User: The target is the YdhG-like domain-containing protein from Pseudomonadota, and the binder is a nanobody. Residues are numbered sequentially along each chain as shown, not by an antibody scheme.
Target sequence: MMKPPAASIDDYLSKLPLEQRTALETLRGQIRAVVPQAEETISYGLPTFKLNGNLVHFGAAAKHCAFYPGAVMDHFADRLAGFETAKGTIRFQPAAPLPPDLIHDIVAFRVVQNLEIAAERAARKAR
Starting nanobody: EVQLVESGGGLVQAGGSLRLSCVASGIDIRTELMAWYRQPPGNERDWVATIYKDSIQYADSVKGRFTVSRDNAKNTLYLQMNSLEPEDTATYYCWDLLKPIWGQGTLVTVSS

A model of the two together, with the target as the first chain:
Amino acid sequence: MMKPPAASIDDYLSKLPLEQRTALETLRGQIRAVVPQAEETISYGLPTFKLNGNLVHFGAAAKHCAFYPGAVMDHFADRLAGFETAKGTIRFQPAAPLPPDLIHDIVAFRVVQNLEIAAERAARKAR
Amino acid sequence: EVQLVESGGGLVQAGGSLRLSCVASGIDIRTELMAWYRQPPGNERDWVATIYKDSIQYADSVKGRFTVSRDNAKNTLYLQMNSLEPEDTATYYCWDLLKPIWGQGTLVTVSS
Repeated sequence: MMKPPAASIDDYLSKLPLEQRTALETLRGQIRAVVPQAEETISYGLPTFKLNGNLVHFGAAAKHCAFYPGAVMDHFADRLAGFETAKGTIRFQPAAPLPPDLIHDIVAFRVVQNLEIAAERAARKAR
Repeated sequence: EVQLVESGGGLVQAGGSLRLSCVASGIDIRTELMAWYRQPPGNERDWVATIYKDSIQYADSVKGRFTVSRDNAKNTLYLQMNSLEPEDTATYYCWDLLKPIWGQGTLVTVSS
């Protein structure tokens, strides 16, 4: 039986075991501190921050939490060396949250990426 | 070696104006992702405005009243605050999001 996607980040998080919910509420707060102007929504069935497009996603899997920061992995490769990663994904356990400074820097980098894309799109439309 | 120094705060009556300055050293504000935040007494920091190159965004609560600008020769970011309200009372901070550096803040008090 297929489940409908969550209606909101609050709805998504409310359905998680306490440990995952607590860890992801912490991550949510860290992202919000960098981009309080961003829209919080659900995209691709995942908690999503939007600012000039999709900015970052996060969520829970059966055995871990995940942060989906977009096309940043090569830029942050040295700082990610000690973490479990897959393409486009940083995995973490609820008991071992990602460092606050790493989250801050990744989110700020994504803000710049989205602003550069928006500026390029505006320039094309004006031509 | 990055430093941000806010100044220009003070006591002002409601409806008044004030200009805050943020003097930067160790960075070039022309190419940084800069922001103004404020912390009302006893509350969390609120975002005020963000500037990156030619892109400026404002919080809804300050749109039309506050203006961000730069003086590139002085490497200084400004926040011009007009039509001030008591709810604007806060310590104002500038912040370089790309080098997570906060200034010391400057207190603005708006009396009714």
The structures and binding effects discussed here are all computed estimates, which only experiments could confirm. The first step is P100G. What does P100 do, and what happens when it becomes glycine?

Model: P100 sits in the binder's CDR3, where its ring rests against H104 of the target. The substitution is predicted to be harmful, so the starting design remains the reference. The model gives no trustworthy placement for G100, so its new contacts can't be read. A likely reason is that glycine has no side chain to cover H104 as proline does.

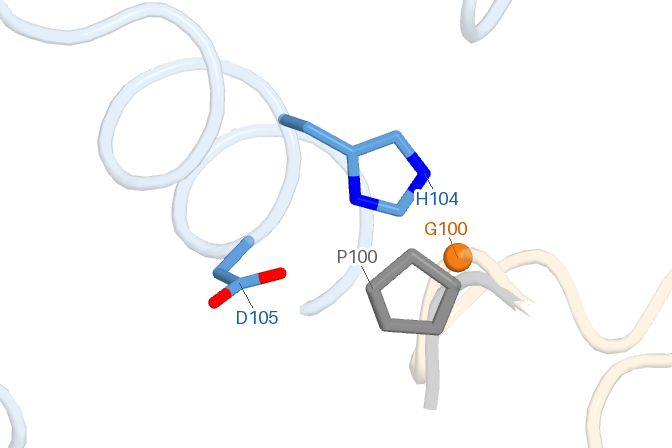
P100G beside target residues H104 and D105, with the old side chain gray, the new one orange and the target blue; the variant is laid onto the earlier design's pose. Each close-up shows one of several predicted models, with close polar atoms joined by dashes; the text follows the consensus of the predictions, so the two can differ.

User: Next is S55I, also made on the starting design. What is S55 touching?

Model: Very little. S55 is in CDR2 and only grazes the target's L115. With isoleucine there, the design is a better predicted binder, and S55I joins the reference. I55 now lies against L115, E116 and A119, and neighboring Q57 also reaches L115. There is a price: L33 loses V112, Y52 loses its hydrogen bond to E116, and K53 loses its salt bridge with E116. The gain probably comes from a larger, greasy side chain covering L115 and A119, which seems to outweigh the lost polar contacts.

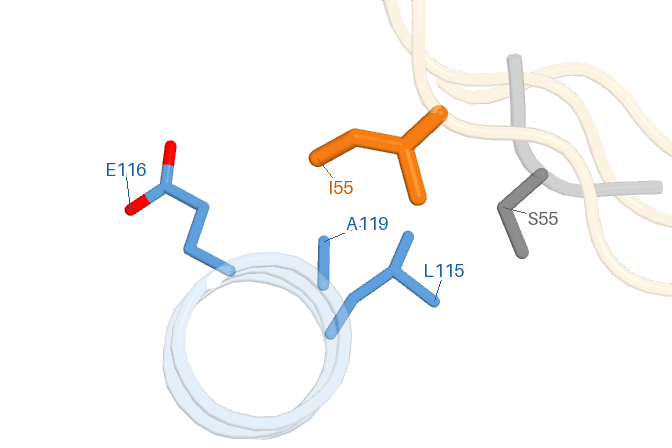
S55I beside target residues L115, E116 and A119.

User: With I55 in place, the step is Q57L. What is the glutamine's role?

Model: Q57, another CDR2 residue, does two jobs: it hydrogen-bonds to the target's N52 and rests on L115. Predicted affinity falls sharply with leucine, and the reference keeps Q57. No reliable position emerges for L57. Leucine could still offer L115 a greasy surface, but its side chain can't hydrogen-bond to N52, which may be why the swap costs so much.

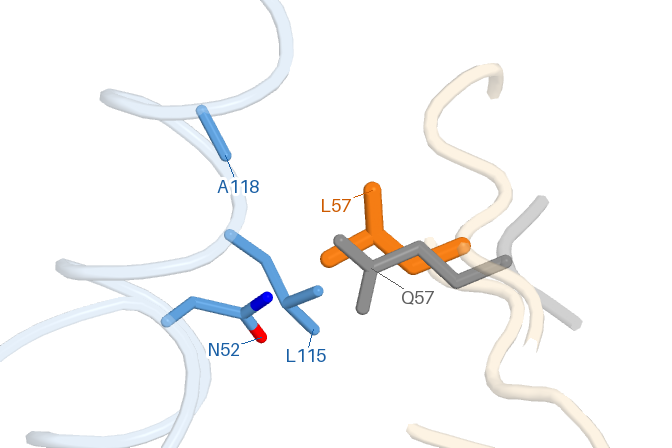
Q57L beside target residues N52, L115 and A118.

User: Now I55A, which trims the isoleucine that came in earlier. What is at stake?

Model: The contacts I55 makes with L115, E116 and A119. The smaller side chain is expected to make a much weaker binder, so I55 stays in the reference. The modelled complex is too uncertain to show what A55 touches. Alanine is nonpolar too, so the likely problem is size: a single methyl group covers far less of this patch.

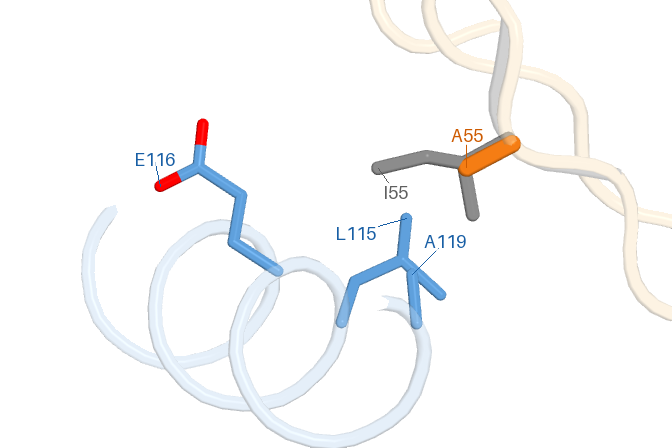
I55A beside target residues L115, E116 and A119, with the variant laid onto the earlier design's pose.

User: Back to CDR3, with P100I. P100 is still against H104, so how does a bulkier greasy residue do there?

Model: It is predicted to be strongly damaging, and P100 is kept. The model can't settle on a pose for I100. Isoleucine is nonpolar, as proline is, so greasiness alone evidently doesn't satisfy this position. The contacts don't show what goes wrong.

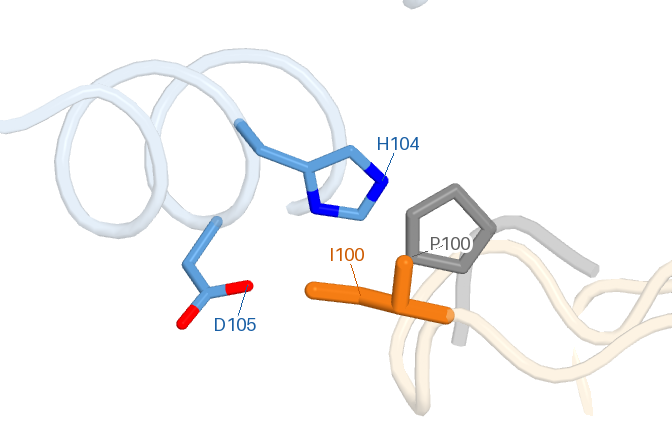
P100I beside target residues H104 and D105.

User: The next substitution is L98S. What does L98 contribute?

Model: L98, in CDR3, makes light contact with the target's H104, A108 and V112. Serine makes a poorer predicted binder, and the reference is unchanged. S98 only skims H104 and D105. L33 regains V112, but L97 lets go of V34 and P100 lets go of H104. A plausible reading is that a small, polar side chain offers A108 and V112 too little nonpolar surface.

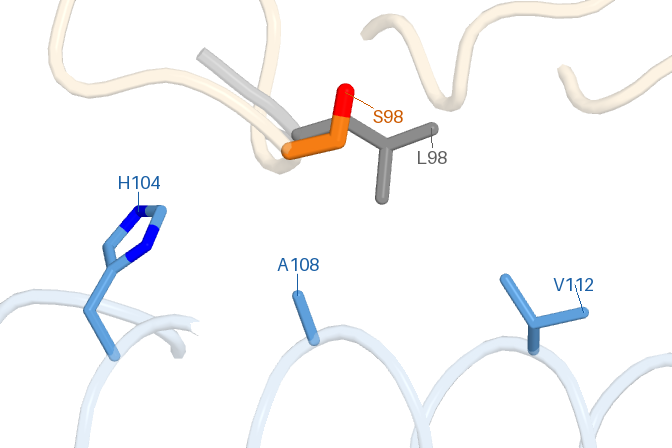
L98S beside target residues H104, A108 and V112.

User: This step makes two changes together, L33G+Y52D. Where are those residues?

Model: L33 is in CDR1 and leans on the target's V111. Y52 is in CDR2 and covers V112. The pair is predicted to be very harmful, so both original residues stay. Neither G33 nor D52 gets a dependable placement. Glycine removes a greasy side chain and aspartate puts a charge where an aromatic ring met a valine, so either could plausibly hurt. Because they were changed together, the damage can't be divided between them.

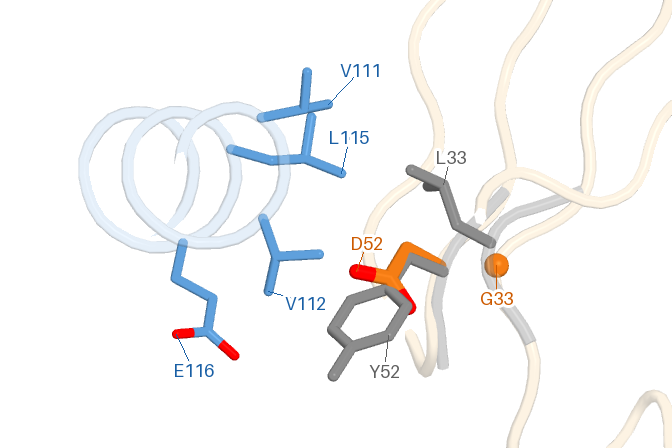
L33G+Y52D beside target residues V111, V112, L115 and E116, with the variant laid onto the earlier design's pose.

User: P100 again, this time P100D. Could an acid suit the spot beside H104?

Model: The proline's contact there is with H104, and a histidine can sometimes attract an acid. Even so, predicted affinity drops steeply, and P100 remains in the reference. D100 has no clear modelled position, so there is no sign of a useful pairing with H104. Aspartate does give up proline's nonpolar surface, but the contacts don't establish the cause.

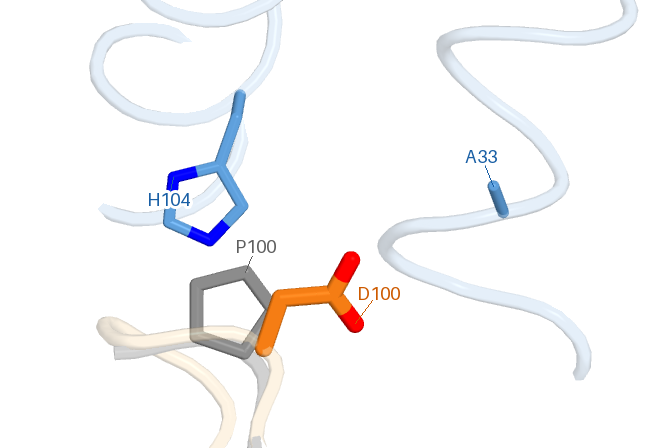
P100D beside target residues A33 and H104, with the variant laid onto the earlier design's pose.

User: Another pair, Y52H+I55T, both in CDR2. What do the two residues hold before the change?

Model: Y52 rests on V112, while I55 covers L115, E116 and A119. Together the substitutions are expected to give a far weaker binder, and neither is adopted. The prediction is too unsure to assign contacts to H52 or T55. Both new side chains are less greasy than the ones they replace, which fits poorly with a patch built largely of V112, L115 and A119. How much each change contributes is unknown.

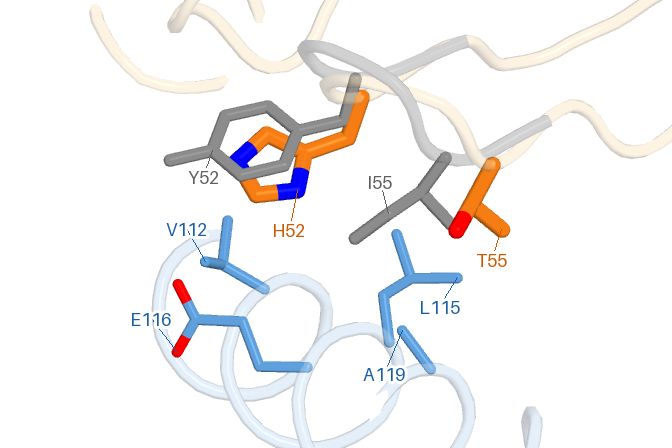
Y52H+I55T beside target residues V112, L115, E116 and A119.

User: L98G takes the side chain at 98 away altogether. How does that turn out?

Model: L98 is still in light contact with H104, A108 and V112. Its removal is predicted to be damaging, and the reference keeps leucine. G98 merely brushes H104, while L97 loses V34 and P100 loses H104. With no side chain, position 98 can't cover A108 or V112, which is the probable weakness.

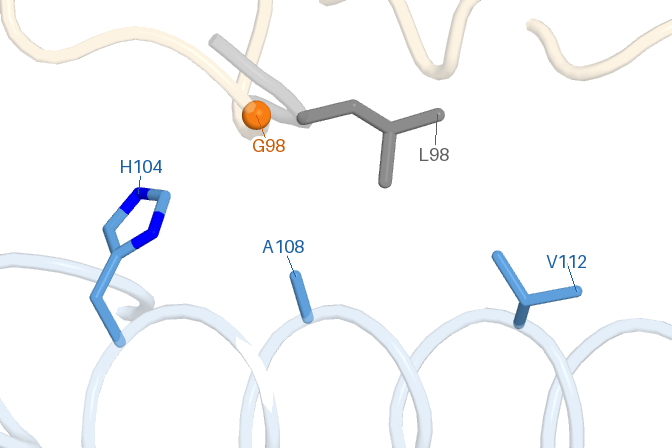
L98G beside target residues H104, A108 and V112.

User: The next step joins D28I+P100G. What does D28 touch?

Model: D28, in CDR1, has no steady contact with the target; P100 still rests on H104. As a pair, the substitutions are predicted to be advantageous, and both enter the reference. I28 makes no steady contact either, G100 only lightly meets H104, and L33 gains L115. P100G was harmful on the starting design, before S55I, but D28I hasn't been tested alone, so the credit can't be assigned. The gain at L33 is suggestive, though the contacts don't fully explain the result.

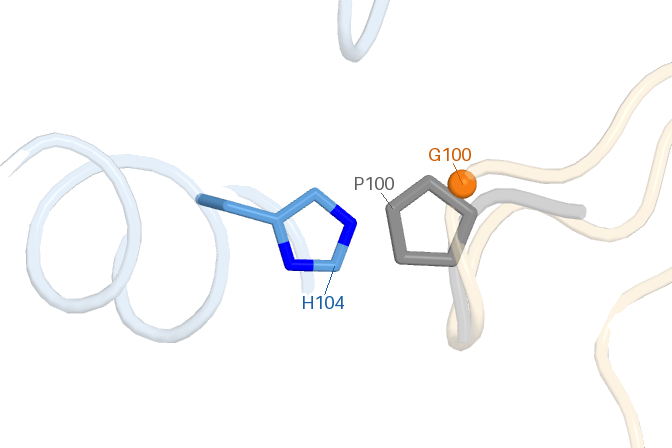
The P100G part of the D28I+P100G step, beside target residue H104.

User: On that updated reference comes Y52Q+Q57Y. What do these positions do now?

Model: Y52 lies on V112, and Q57 hydrogen-bonds to N52 while touching L115. The combined change is predicted to be severely damaging, so Y52 and Q57 both stay. No firm pose is available for Q52 or Y57. Glutamine lacks the aromatic surface that tyrosine gives V112, and tyrosine is much bulkier than the glutamine it replaces at 57. Either mismatch might matter, and this step can't separate them.

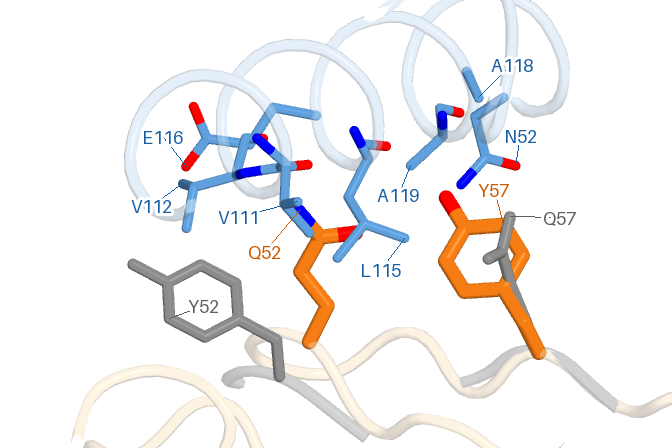
Y52Q+Q57Y beside target residues N52, V111, V112, L115, E116, A118 and A119, with the variant laid onto the earlier design's pose.

User: Position 98 returns with L98F. What changes when the leucine becomes aromatic?

Model: The leucine has only loose contact with H104, A108 and V112. With phenylalanine, predicted affinity rises by a large margin, and L98F is carried forward. F98 sits firmly against A108 and V112. Y52 also gains L115, although L33 loses it. The likely benefit is a larger nonpolar surface over the alanine and valine, in line with the poor predictions for serine and glycine here.

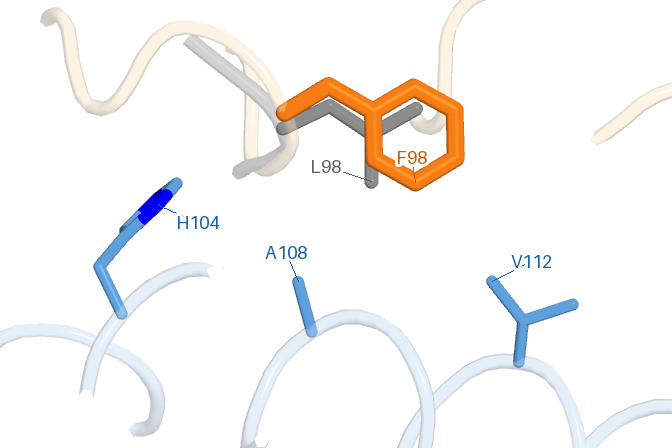
L98F beside target residues H104, A108 and V112.

User: Now D54S, in CDR2. Does D54 reach the target?

Model: Not in any steady way. The substitution is predicted to be harmless, with binding about the same, and the reference keeps D54. S54 has no steady contact either, so losing the charge probably matters little here.

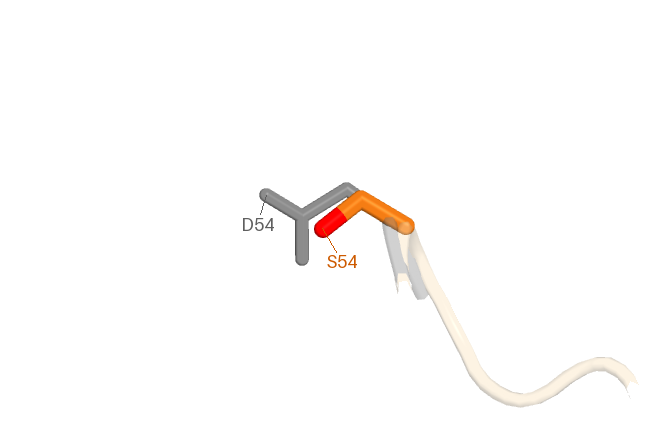
D54S, with no target residue close enough to be drawn.

User: And I29L, a swap between two greasy residues in CDR1?

Model: I29 makes no steady contact with the target. Leucine is predicted to be tolerated, with essentially no change, and I29 stays in the reference. L29 has no steady contact either, and the two side chains are alike in size and greasiness, so a neutral result is unsurprising.

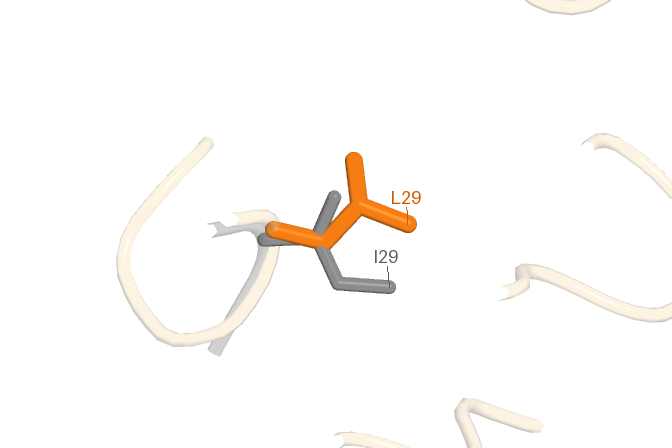
I29L, with no target residue close enough to be drawn.

User: L33M is next. What is L33 doing at this stage?

Model: It lightly touches the target's V111, V112 and L115. Methionine makes a poorer predicted binder, so L33 is retained. Yet M33 sits more closely on V111 and V112, though without L115. Those contacts don't account for the decline, and a closer fit to two valines is evidently not enough.

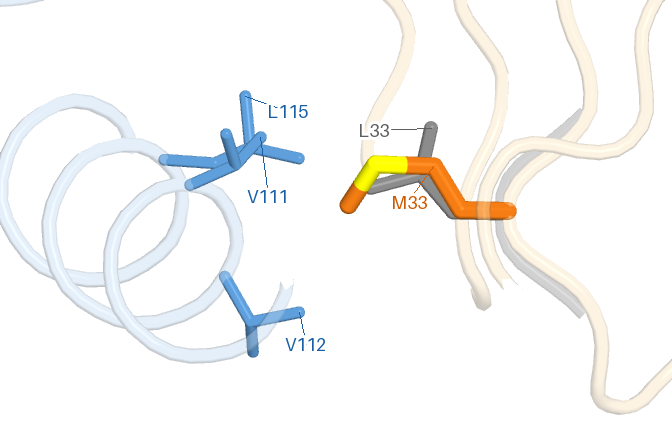
L33M beside target residues V111, V112 and L115.

User: Which design is best overall?

Model: The reference set at the L98F step, which carries S55I, D28I, P100G and L98F. It is predicted to be a far stronger binder than the starting nanobody, with a confidently modelled interface.
Final nanobody: EVQLVESGGGLVQAGGSLRLSCVASGIIIRTELMAWYRQPPGNERDWVATIYKDIIQYADSVKGRFTVSRDNAKNTLYLQMNSLEPEDTATYYCWDLFKGIWGQGTLVTVSS

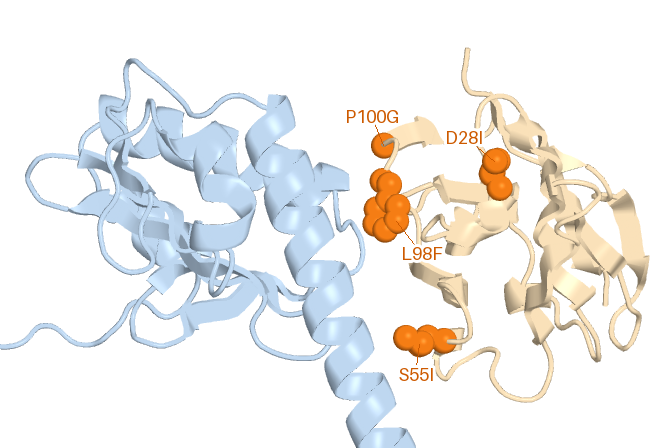
The whole final complex, with the target pale blue, the binder pale orange and the side chains that differ from the start shown as orange spheres.

User: What does this target want from a binder?

Model: The predictions favor broad nonpolar cover over a helical surface formed by A108, V111, V112, L115 and A119, with polar contacts at its edges.

Position 98 wants a large aromatic: phenylalanine covers A108 and V112, leucine does less, and serine or glycine is worse still. Position 55 wants a bulky greasy side chain such as isoleucine over L115 and A119; serine and alanine are poorer choices. Position 57 favors glutamine, which combines a hydrogen bond to N52 with contact on L115, so avoid leucine there.

Y52 covers V112 and L115, and keeping its aromatic ring looks wise, though aspartate, histidine and glutamine were each tried only alongside another change. At 33, leucine is favored over methionine, for reasons the contacts leave open. At 100, isoleucine and aspartate look best avoided; glycine hurts on the starting design but is acceptable later alongside D28I.

Elsewhere in the final model, L97 rests on V34, A108 and V111, and its backbone hydrogen-bonds to H104. W95 meets V34, W102 meets P36, W47 meets Q37, and Y37 touches P36 and Q37 while hydrogen-bonding to Q37. None of these was varied, so keeping them is the cautious course. Positions 29 and 54, which lack steady contact, accept the small changes tried and offer little obvious gain.